# Study Guide: A Minibinder for a Gamma Carbonic Anhydrase Family Protein

The target is a gamma carbonic anhydrase family protein from a Chloroflexota bacterium.

Target sequence: MPVLTYLAHQPALGTRVSMAETAVVVGRVSIAGPAAIDEDAVVRGDQNRVDVGPRFRMGRKSTVHVEVHTPTSIGADVWVGDEAVVHATTLGDGVRVEDGGLVLSTSSVGDGSIVAADSIVPEGVSFPDNSYIEGTPGRRIRDTTPEERAETLARIRSALGL

Starting binder sequence: MKKYTKEEKEKILEKAFEEILEETKEYLKENRGKEISEEVLKTIKKEFKELKEKYKNKFNEYSLFKAVEHLENIFTIYALR

Computed backbone of the complex, before any changes:
Amino acid sequence: MPVLTYLAHQPALGTRVSMAETAVVVGRVSIAGPAAIDEDAVVRGDQNRVDVGPRFRMGRKSTVHVEVHTPTSIGADVWVGDEAVVHATTLGDGVRVEDGGLVLSTSSVGDGSIVAADSIVPEGVSFPDNSYIEGTPGRRIRDTTPEERAETLARIRSALGL
Amino acid sequence: MKKYTKEEKEKILEKAFEEILEETKEYLKENRGKEISEEVLKTIKKEFKELKEKYKNKFNEYSLFKAVEHLENIFTIYALR
């Protein structure tokens, strides 16, 4: 089964959480649903909790994880790209982490923001709403556009069959 | 000072992965049928922290972080199944 108990903590999955056969959700995890979790994607709520709002997508081989002292909180309408890593952070509503994006511990990413492909949200850095974040390390290089924010929602609706 | 090629870096990480995997498998086999305690998982995570420290000056910081997260995924799944 792709849903694993960790020290008596069993994930709480809401309605219409679709998981690929090789996807895994472990421990202290709440996913409101609907959601699509692709092949080899892993959500680990082992040493802290992961809370995920509705309309969520994780791409292939992506990771959502925590740290002992820092949980992960993910809002509504969030897209996590293939091979992206979201680690002990707060993602607002309508956030899109593009393929290979890395969001590091104790950071935050405001509503409607985009983490560009292969870009890094550095540890401890907070980005306000509607930030377009690019680079290694990532910087806010401009605002996201309404079209970019609508694309996030469109991708998620397509992945969820809505 | 000689730098490692991309292929050499991948081989170094694969070897480190195999070493940690073998230690973990032996421990789990010796404790088969027992509940996996918080202390066991904490010990495994300590080994991954030490792996990051061992290689921190040989690899890009972010690439190493991602590689170790991937290894932790595999060990967590193996330990809990």
């Amino acid at each position: 089964m792709p849903v694993l108990t960790y020290l008596a903590h069993q994930p709480a999955l809401g309605t219409r959480v679709s998981m690929a056969e090789t996807a895994v959700v472990v421990g202290r995890v709440s996913i409101a649903g609907p959601a699509a979790i692709d092949e080899d994607a892993v959500v680990r709520g082992d040493q802290n909790r992961v809370d995920v709002g509705p309309r969520f997508r994780m791409g292939r081989k992506s990771t959502v994880h925590v740290e002992v002292h820092t949980p992960t909180s993910i809002g509504a309408d969030v897209w996590v790209g293939d091979e992206a890593v979201v680690h002990a952070t707060t993602l607002g509503d309508g956030v899109r982490v593009e393929d290979g994006g890395l969001v590091l511990s104790t950071s935050s990413v405001g509503d409607g923001s985009i983490v560009a492909a292969d870009s890094i949200v550095p540890e401890g850095v907070s980005f306000p709403d509607n930030s377009y974040i690019e680079g290694t390390p990532g910087r806010r290089i401009r605002d996201t556009t309404p079209e970019e924010r609508a694309e996030t929602l469109a991708r998620i609706r397509s992945a969820l069959g809505l | 000072m000689k730098k490692y090629t991309k292929e050499e870096k991948e081989k170094i990480l694969e070897k480190a992965f195999e070493e940690i995997l073998e230690e973990t498998k032996e421990y789990l086999k010796e404790n088969r049928g027992k509940e996996i305690s918080e202390e066991v998982l904490k010990t495994i995570k300590k080994e991954f922290k030490e792996l990051k420290e061992k290689y921190k000056n040989k690899f890009n910081e972010y690439s190493l972080f991602k590689a170790v997260e991937h290894l932790e995924n595999i060990f967590t799944i193996y330990a809990l199944r």

The binding verdicts below rest on how well the interfaces of predicted structures score, so structures and outcomes alike are computed, not measured.

## Trial 1: E38R

Q: Glu38 lies on the binder's second helix, where it packs against the target's Leu7. The substitution E38R swaps its negative charge for a positive one on a longer side chain. How does the variant compare with the starting design, which is the first running best?

A: The variant is expected to be a weaker binder, so Glu38 stays. The new Arg38 has no reliably modelled position, and the contact with Leu7 is no longer seen. The reversed charge may suit this spot poorly, but the contacts do not show what it would be clashing with.

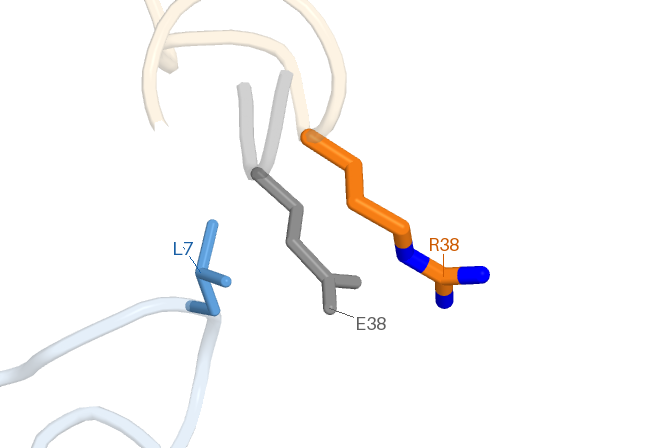
Close-up of E38R beside the target's Leu7, with the old side chain in gray, the new one in orange and the target's residue in blue. Throughout, dashed lines are the polar contacts of just the one model drawn; some don't hold up in repeat predictions, and the text doesn't count them.

## Trial 2: N73T

Q: Asn73, on the binder's third helix, packs on the target's Val42 and hydrogen-bonds to its Arg44 and Thr63. N73T puts in a smaller side chain that keeps a hydroxyl group but loses the amide. What happens to predicted binding?

A: It drops: this is expected to be a weaker binder than the running best, and Asn73 is retained. Thr73 cannot be placed with confidence. A likely reason is that the shorter side chain is less able to keep up the polar contacts with Arg44 and Thr63.

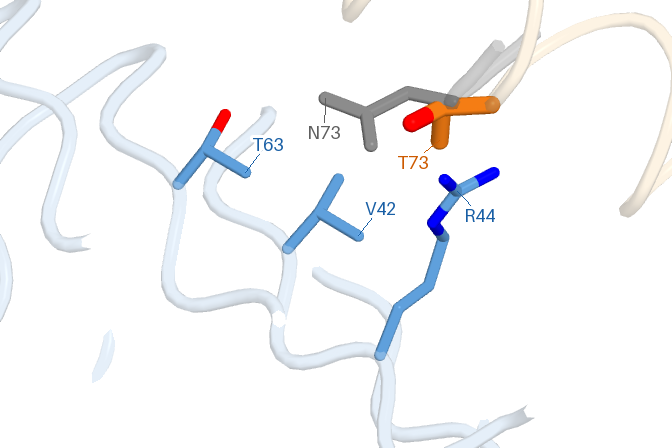
Close-up of N73T with the target's Val42, Arg44 and Thr63.

## Trial 3: E50K + F65S + I77Y

Q: Three substitutions arrive together. Glu50, on helix 2, has no lasting contact with the target. On helix 3, Phe65 packs on the target's His87, Leu102 and Leu104, and Ile77 packs on its Val24. They become Lys, Ser and Tyr. Where does the combination land?

A: The triple variant is expected to be a far weaker binder, and none of its changes is kept. All three new side chains lack a dependable position. Replacing a large aromatic ring with small, polar serine beside two leucines is a plausible contributor, but the trial cannot divide the blame among the three.

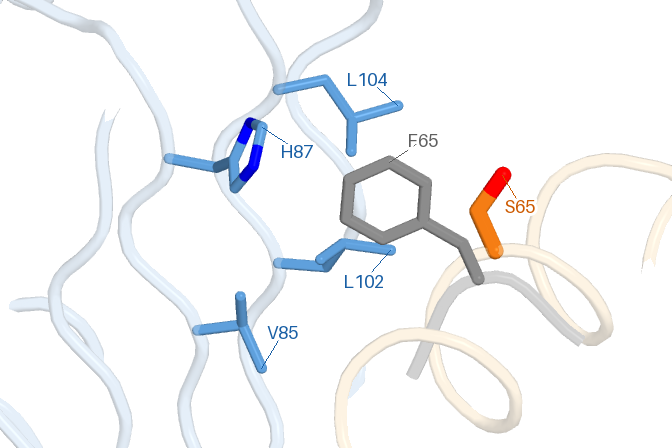
Close-up of F65S with the target's Val85, His87, Leu102 and Leu104.

## Trial 4: R32K

Q: Arg32 sits on the binder's first helix and makes no steady contact with the target. R32K keeps the positive charge and changes the group that carries it. Does the prediction move?

A: Hardly at all. The variant is expected to bind about as well as the running best, which stays unchanged. Lys32 makes no steady contact either, and exchanging one positive side chain for another where neither touches the target would be expected to matter little.

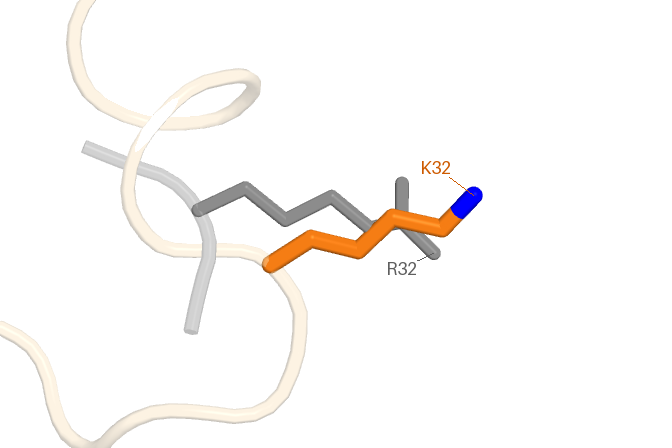
Close-up of R32K, with no target residue close enough to be drawn.

## Trial 5: L80Y

Q: Leu80, near the end of helix 3, packs on the target's Leu4 and Tyr6. L80Y brings in a bulkier aromatic side chain with a hydroxyl group. Is the larger surface an advantage?

A: Not according to the model, which expects a weaker binder; Leu80 remains. Tyr80 still packs on Leu4, but its contact with Tyr6 is gone. The bulkier ring may simply fit this spot less well than leucine.

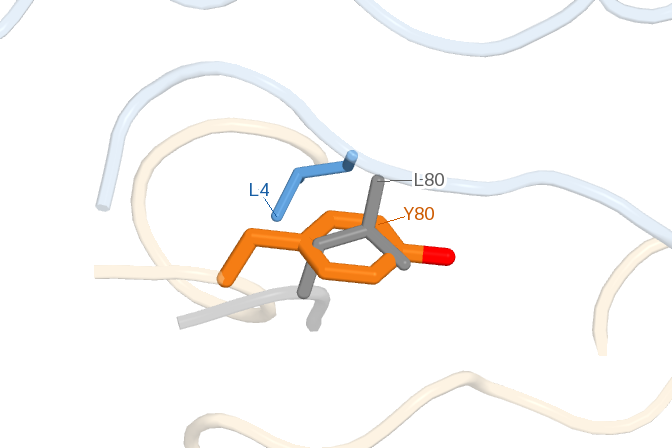
Close-up of L80Y with the target's Leu4.

## Trial 6: L80R

Q: The same position is tested again, still in the starting design. L80R replaces the nonpolar side chain that packs on the target's Leu4 and Tyr6 with a long, positively charged one. What follows?

A: Once more the variant is expected to be a weaker binder, and Leu80 is kept. Arg80 has no settled position in the model. A charged group is probably a poor substitute for leucine's nonpolar packing.

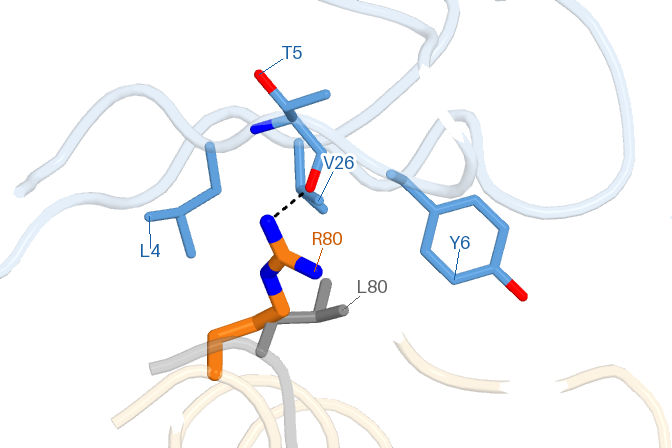
Close-up of L80R with the target's Leu4, Thr5, Tyr6 and Val26.

## Trial 7: S37L

Q: Ser37 lies in the loop between the binder's first two helices and only grazes the target's Leu7. S37L makes this small polar residue larger and nonpolar. How does the design fare?

A: This variant is expected to be a stronger binder, so S37L is carried forward into the running best. Yet Leu37 itself has no steady contact with the target. The differences lie elsewhere: Lys54 forms a salt bridge with the target's Glu83, Lys66 packs on Val85 and Thr76 on Val24, while Glu38 and Leu41 lose their contacts with Leu7 and Tyr6. Lys45 also no longer sits close to the like-charged Arg44. Why a change at position 37 should bring all this about, the contacts do not say.

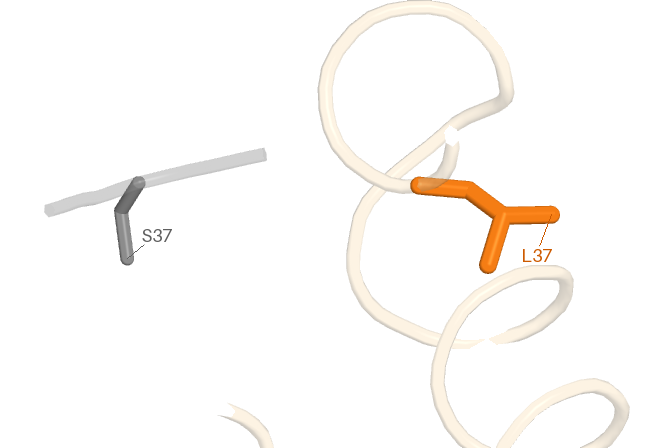
Close-up of S37L, with no target residue close enough to be drawn.

## Trial 8: Y62W + F65Y + L80D

Q: In the running best, now with Leu37, three helix 3 residues change at once. Tyr62 packs on the target's Leu102, Leu104 and Ile120; Phe65 packs on His87, Leu102 and Leu104; Leu80 now makes only slight contact with Leu4. They become Trp, Tyr and Asp. What is the combined effect?

A: A far weaker binder is expected, and all three substitutions are dropped. None of the new side chains has a trustworthy position. Two of the changes keep an aromatic ring, so aromaticity alone does not secure this region; size and polarity may matter too. The trial does not reveal which change does the most harm.

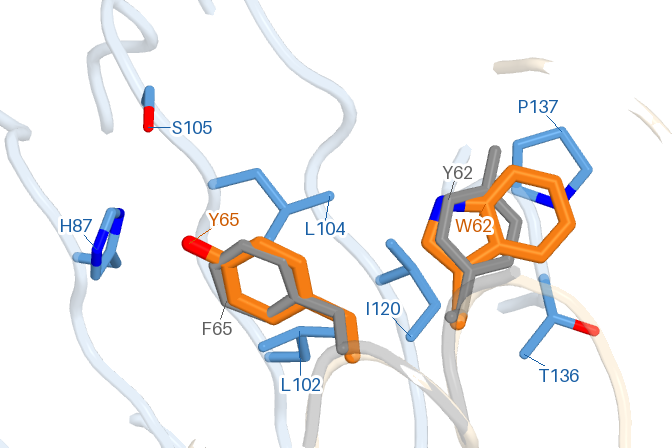
Close-up of F65Y and Y62W with the target's His87, Leu102, Leu104, Ser105, Ile120, Thr136 and Pro137.

## Trial 9: F59N + H70R + N73D

Q: Phe59, in the loop before helix 3, has no steady contact with the target. His70 lightly touches the target's Lys61, and Asn73 packs on Val42 while hydrogen-bonding to Arg44 and Thr63. They become Asn, Arg and Asp. What does the trio do?

A: It is expected to be a far stronger binder, and all three substitutions join the running best. Asn59 still touches nothing steadily. The side chain of Arg70 hydrogen-bonds to the target's backbone at Asp40 and Lys61, and also packs on Lys61. Asp73 keeps its packing on Val42 and its hydrogen bond to Thr63, and adds a salt bridge with Arg44. Elsewhere, Tyr62 reaches Thr136, Ile77 packs on Val24, and the backbone of Glu69 hydrogen-bonds to Arg44. A negative charge facing Arg44 is a sensible partial explanation, but the three changes were not separated, so none can claim the gain.

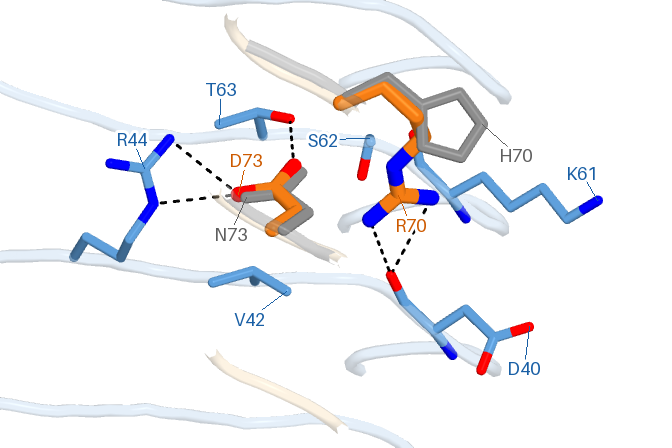
Close-up of N73D and H70R with the target's Asp40, Val42, Arg44, Lys61, Ser62 and Thr63.

## Trial 10: Y62E

Q: Tyr62 now packs on the target's Leu102, Leu104, Ile120 and Thr136. Y62E replaces its aromatic ring with a negatively charged side chain, and nothing else is altered. How much does this position matter?

A: A great deal, by this prediction: the variant is expected to be a far weaker binder, and Tyr62 is restored. Glu62 still packs on Leu102 and Ile120 but loses Leu104 and Thr136. Thr76 gains packing on Val42, while Glu69's backbone bond to Arg44 and Ile77's contact with Val24 disappear. A charged side chain is probably ill suited to such a largely nonpolar patch.

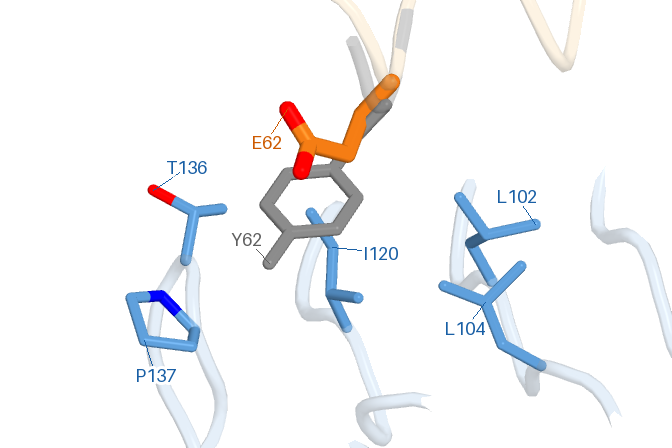
Close-up of Y62E with the target's Leu102, Leu104, Ile120, Thr136 and Pro137.

## Trial 11: T24I

Q: Thr24, on helix 1, has no steady contact with the target. T24I offers a larger, nonpolar side chain. Does that change the outlook?

A: No real shift is predicted; the variant is expected to bind about as well as the running best, which keeps Thr24. Ile24 does pack on the target's Val3, as does Leu80, and Thr76 gains contact with Val42. These extra nonpolar contacts seem to add little overall.

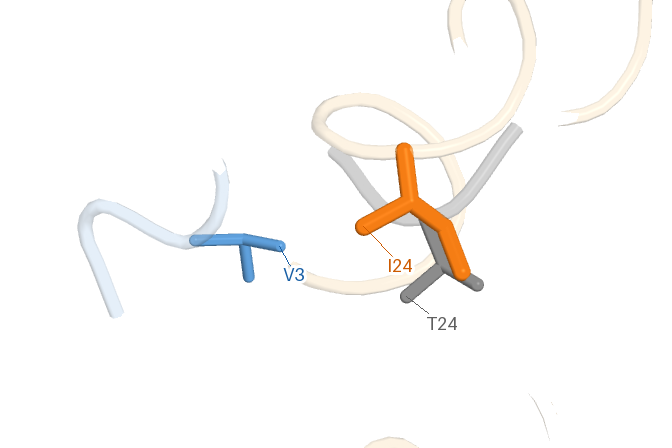
Close-up of T24I with the target's Val3.

## Trial 12: L37S

Q: Position 37 comes up again, this time in a running best that also carries Asn59, Arg70 and Asp73. Leu37 makes no steady contact with the target, and L37S brings back the original serine. Which residue does the model prefer now?

A: Serine: the variant is expected to be a stronger binder, and L37S is carried forward. Ser37 has no steady contact, but helix 1 gains several. Tyr27 packs on the target's Tyr6 and its side chain hydrogen-bonds to the backbone of Leu7, while Arg32 does the same to the backbone of Thr5. These polar contacts may help, though the link to position 37 is unexplained. Since leucine was favored in the earlier background, the best residue here seems to depend on the rest of the design.

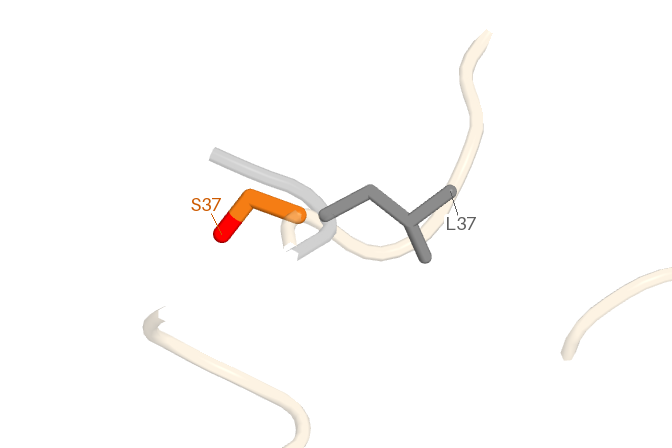
Close-up of L37S, with no target residue close enough to be drawn.

## Trial 13: R70F

Q: The side chain of Arg70 hydrogen-bonds to the target's backbone at Asp40 and Lys61 and packs on Lys61. R70F removes the charge and puts in an aromatic ring. What is the cost or benefit?

A: Neither is evident. The variant is expected to be about as strong a binder as the running best, and Arg70 stays. Phe70 packs on the target's Glu83 and Val85 instead, so new packing may make up for the lost hydrogen bonds.

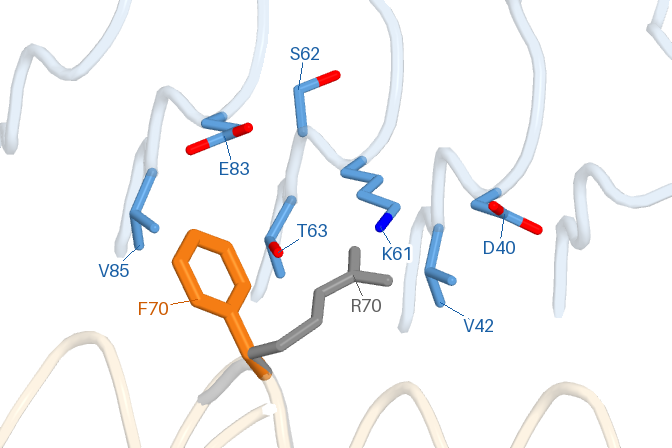
Close-up of R70F with the target's Asp40, Val42, Lys61, Ser62, Thr63, Glu83 and Val85.

## Trial 14: T76V

Q: Thr76, on helix 3, packs on the target's Val24, Val42 and Arg44. T76V exchanges its hydroxyl for a methyl group at nearly the same size. Does the hydroxyl matter?

A: Apparently not much: predicted binding is level with the running best, and Thr76 is kept. Val76 packs on the same three residues, as its similar size would suggest.

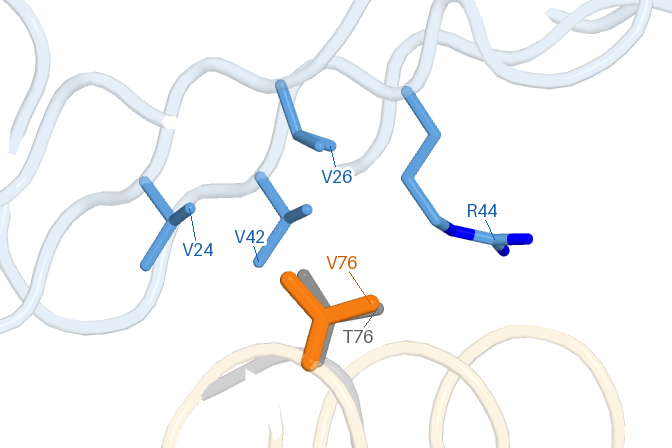
Close-up of T76V with the target's Val24, Val26, Val42 and Arg44.

## Trial 15: E72W + D73L + R81V

Q: Three charged residues become nonpolar. Glu72 packs on and forms a salt bridge with the target's Arg44. Asp73 also has a salt bridge with Arg44, packs on Val42 and Thr63, and hydrogen-bonds to Thr63. Arg81, at the binder's end, packs on Thr22, and its side chain hydrogen-bonds to the backbone of Glu21. What results?

A: The combination is expected to be a weaker binder, and the running best is left as it was. Trp72 packs on Arg44 and His65, Leu73 on Val42 and Lys61, and Val81 on Val24. Both replaced acids lose their salt bridges with Arg44, and Glu69 loses its own. Arg70 gives up its bond to Asp40 but gains a salt bridge with Glu83; Lys66 loses Val85, and Thr76 hydrogen-bonds to Arg44. Leaving Arg44 without acidic partners is a likely cause, though the individual effects remain untested.

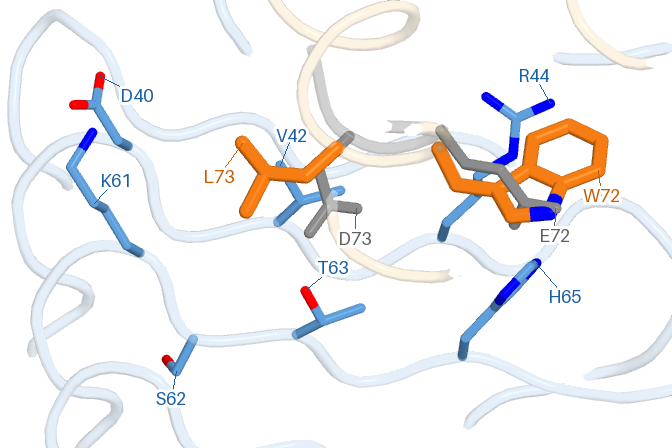
Close-up of D73L and E72W with the target's Asp40, Val42, Arg44, Lys61, Ser62, Thr63 and His65.

## Trial 16: R81Q

Q: Arg81 is now changed alone. R81Q removes the charge from the side chain that bonds to the backbone of the target's Glu21 and packs on Thr22, but leaves it polar. Is the charge needed?

A: It does not appear to be: the variant is expected to bind about as well as the running best, which keeps Arg81. Gln81 packs on the target's Pro2 and Leu4 instead, and these contacts may offset the ones lost.

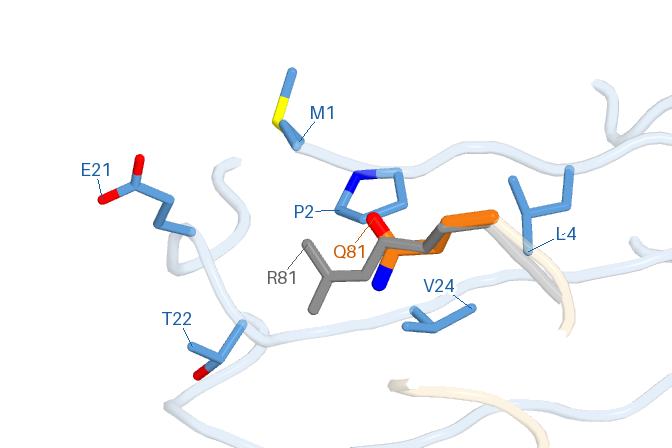
Close-up of R81Q with the target's Met1, Pro2, Leu4, Glu21, Thr22 and Val24.

## The Overall Best

The best design is the running best from Trial 12. It differs from the starting binder by F59N + H70R + N73D, with serine back at position 37, and is expected to be a far stronger binder than the start.

Final binder sequence: MKKYTKEEKEKILEKAFEEILEETKEYLKENRGKEISEEVLKTIKKEFKELKEKYKNKNNEYSLFKAVERLEDIFTIYALR

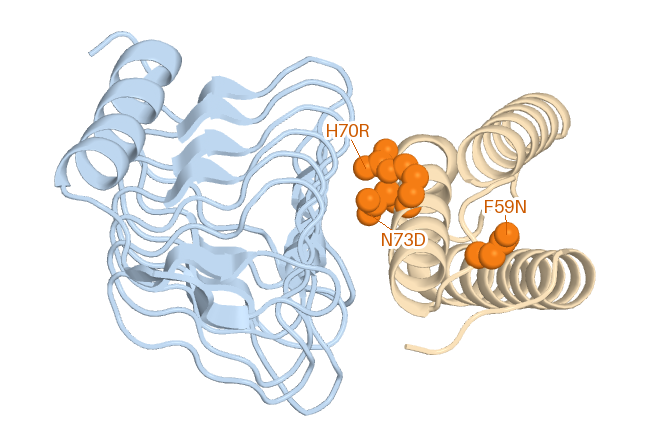
The whole final complex, with the target in pale blue, the binder in pale orange and the side chains that differ from the start as orange spheres.

## What This Target Wants from a Binder

The predictions favor a third helix that carries most of the interface. Against the target's Leu102, Leu104 and Ile120, position 62 calls for a tyrosine: glutamate alone is predicted to be very costly, and tryptophan appeared only in a failing combination. Phe65 packs on the same patch, and both of its replacements, serine and tyrosine, also came in poorly ranked combinations, so keeping it is prudent rather than proven.

Around the target's Arg44, the predictions favor acids. Glu69, Glu72 and Asp73 all form salt bridges with it in the final model. At position 73, threonine alone is predicted to be worse than asparagine; aspartate arrived in a strongly favored trio, and leucine in a disfavored one. Stripping acids from this area is best avoided.

Leu80 is preferred over tyrosine or arginine, though both were tested only in the starting design, and Glu38 is preferred over arginine. Other positions look forgiving: lysine at 32, isoleucine at 24, phenylalanine at 70, valine at 76 and glutamine at 81 all leave predicted binding about level. Position 37 gives no fixed rule, because its preferred residue changed with the background.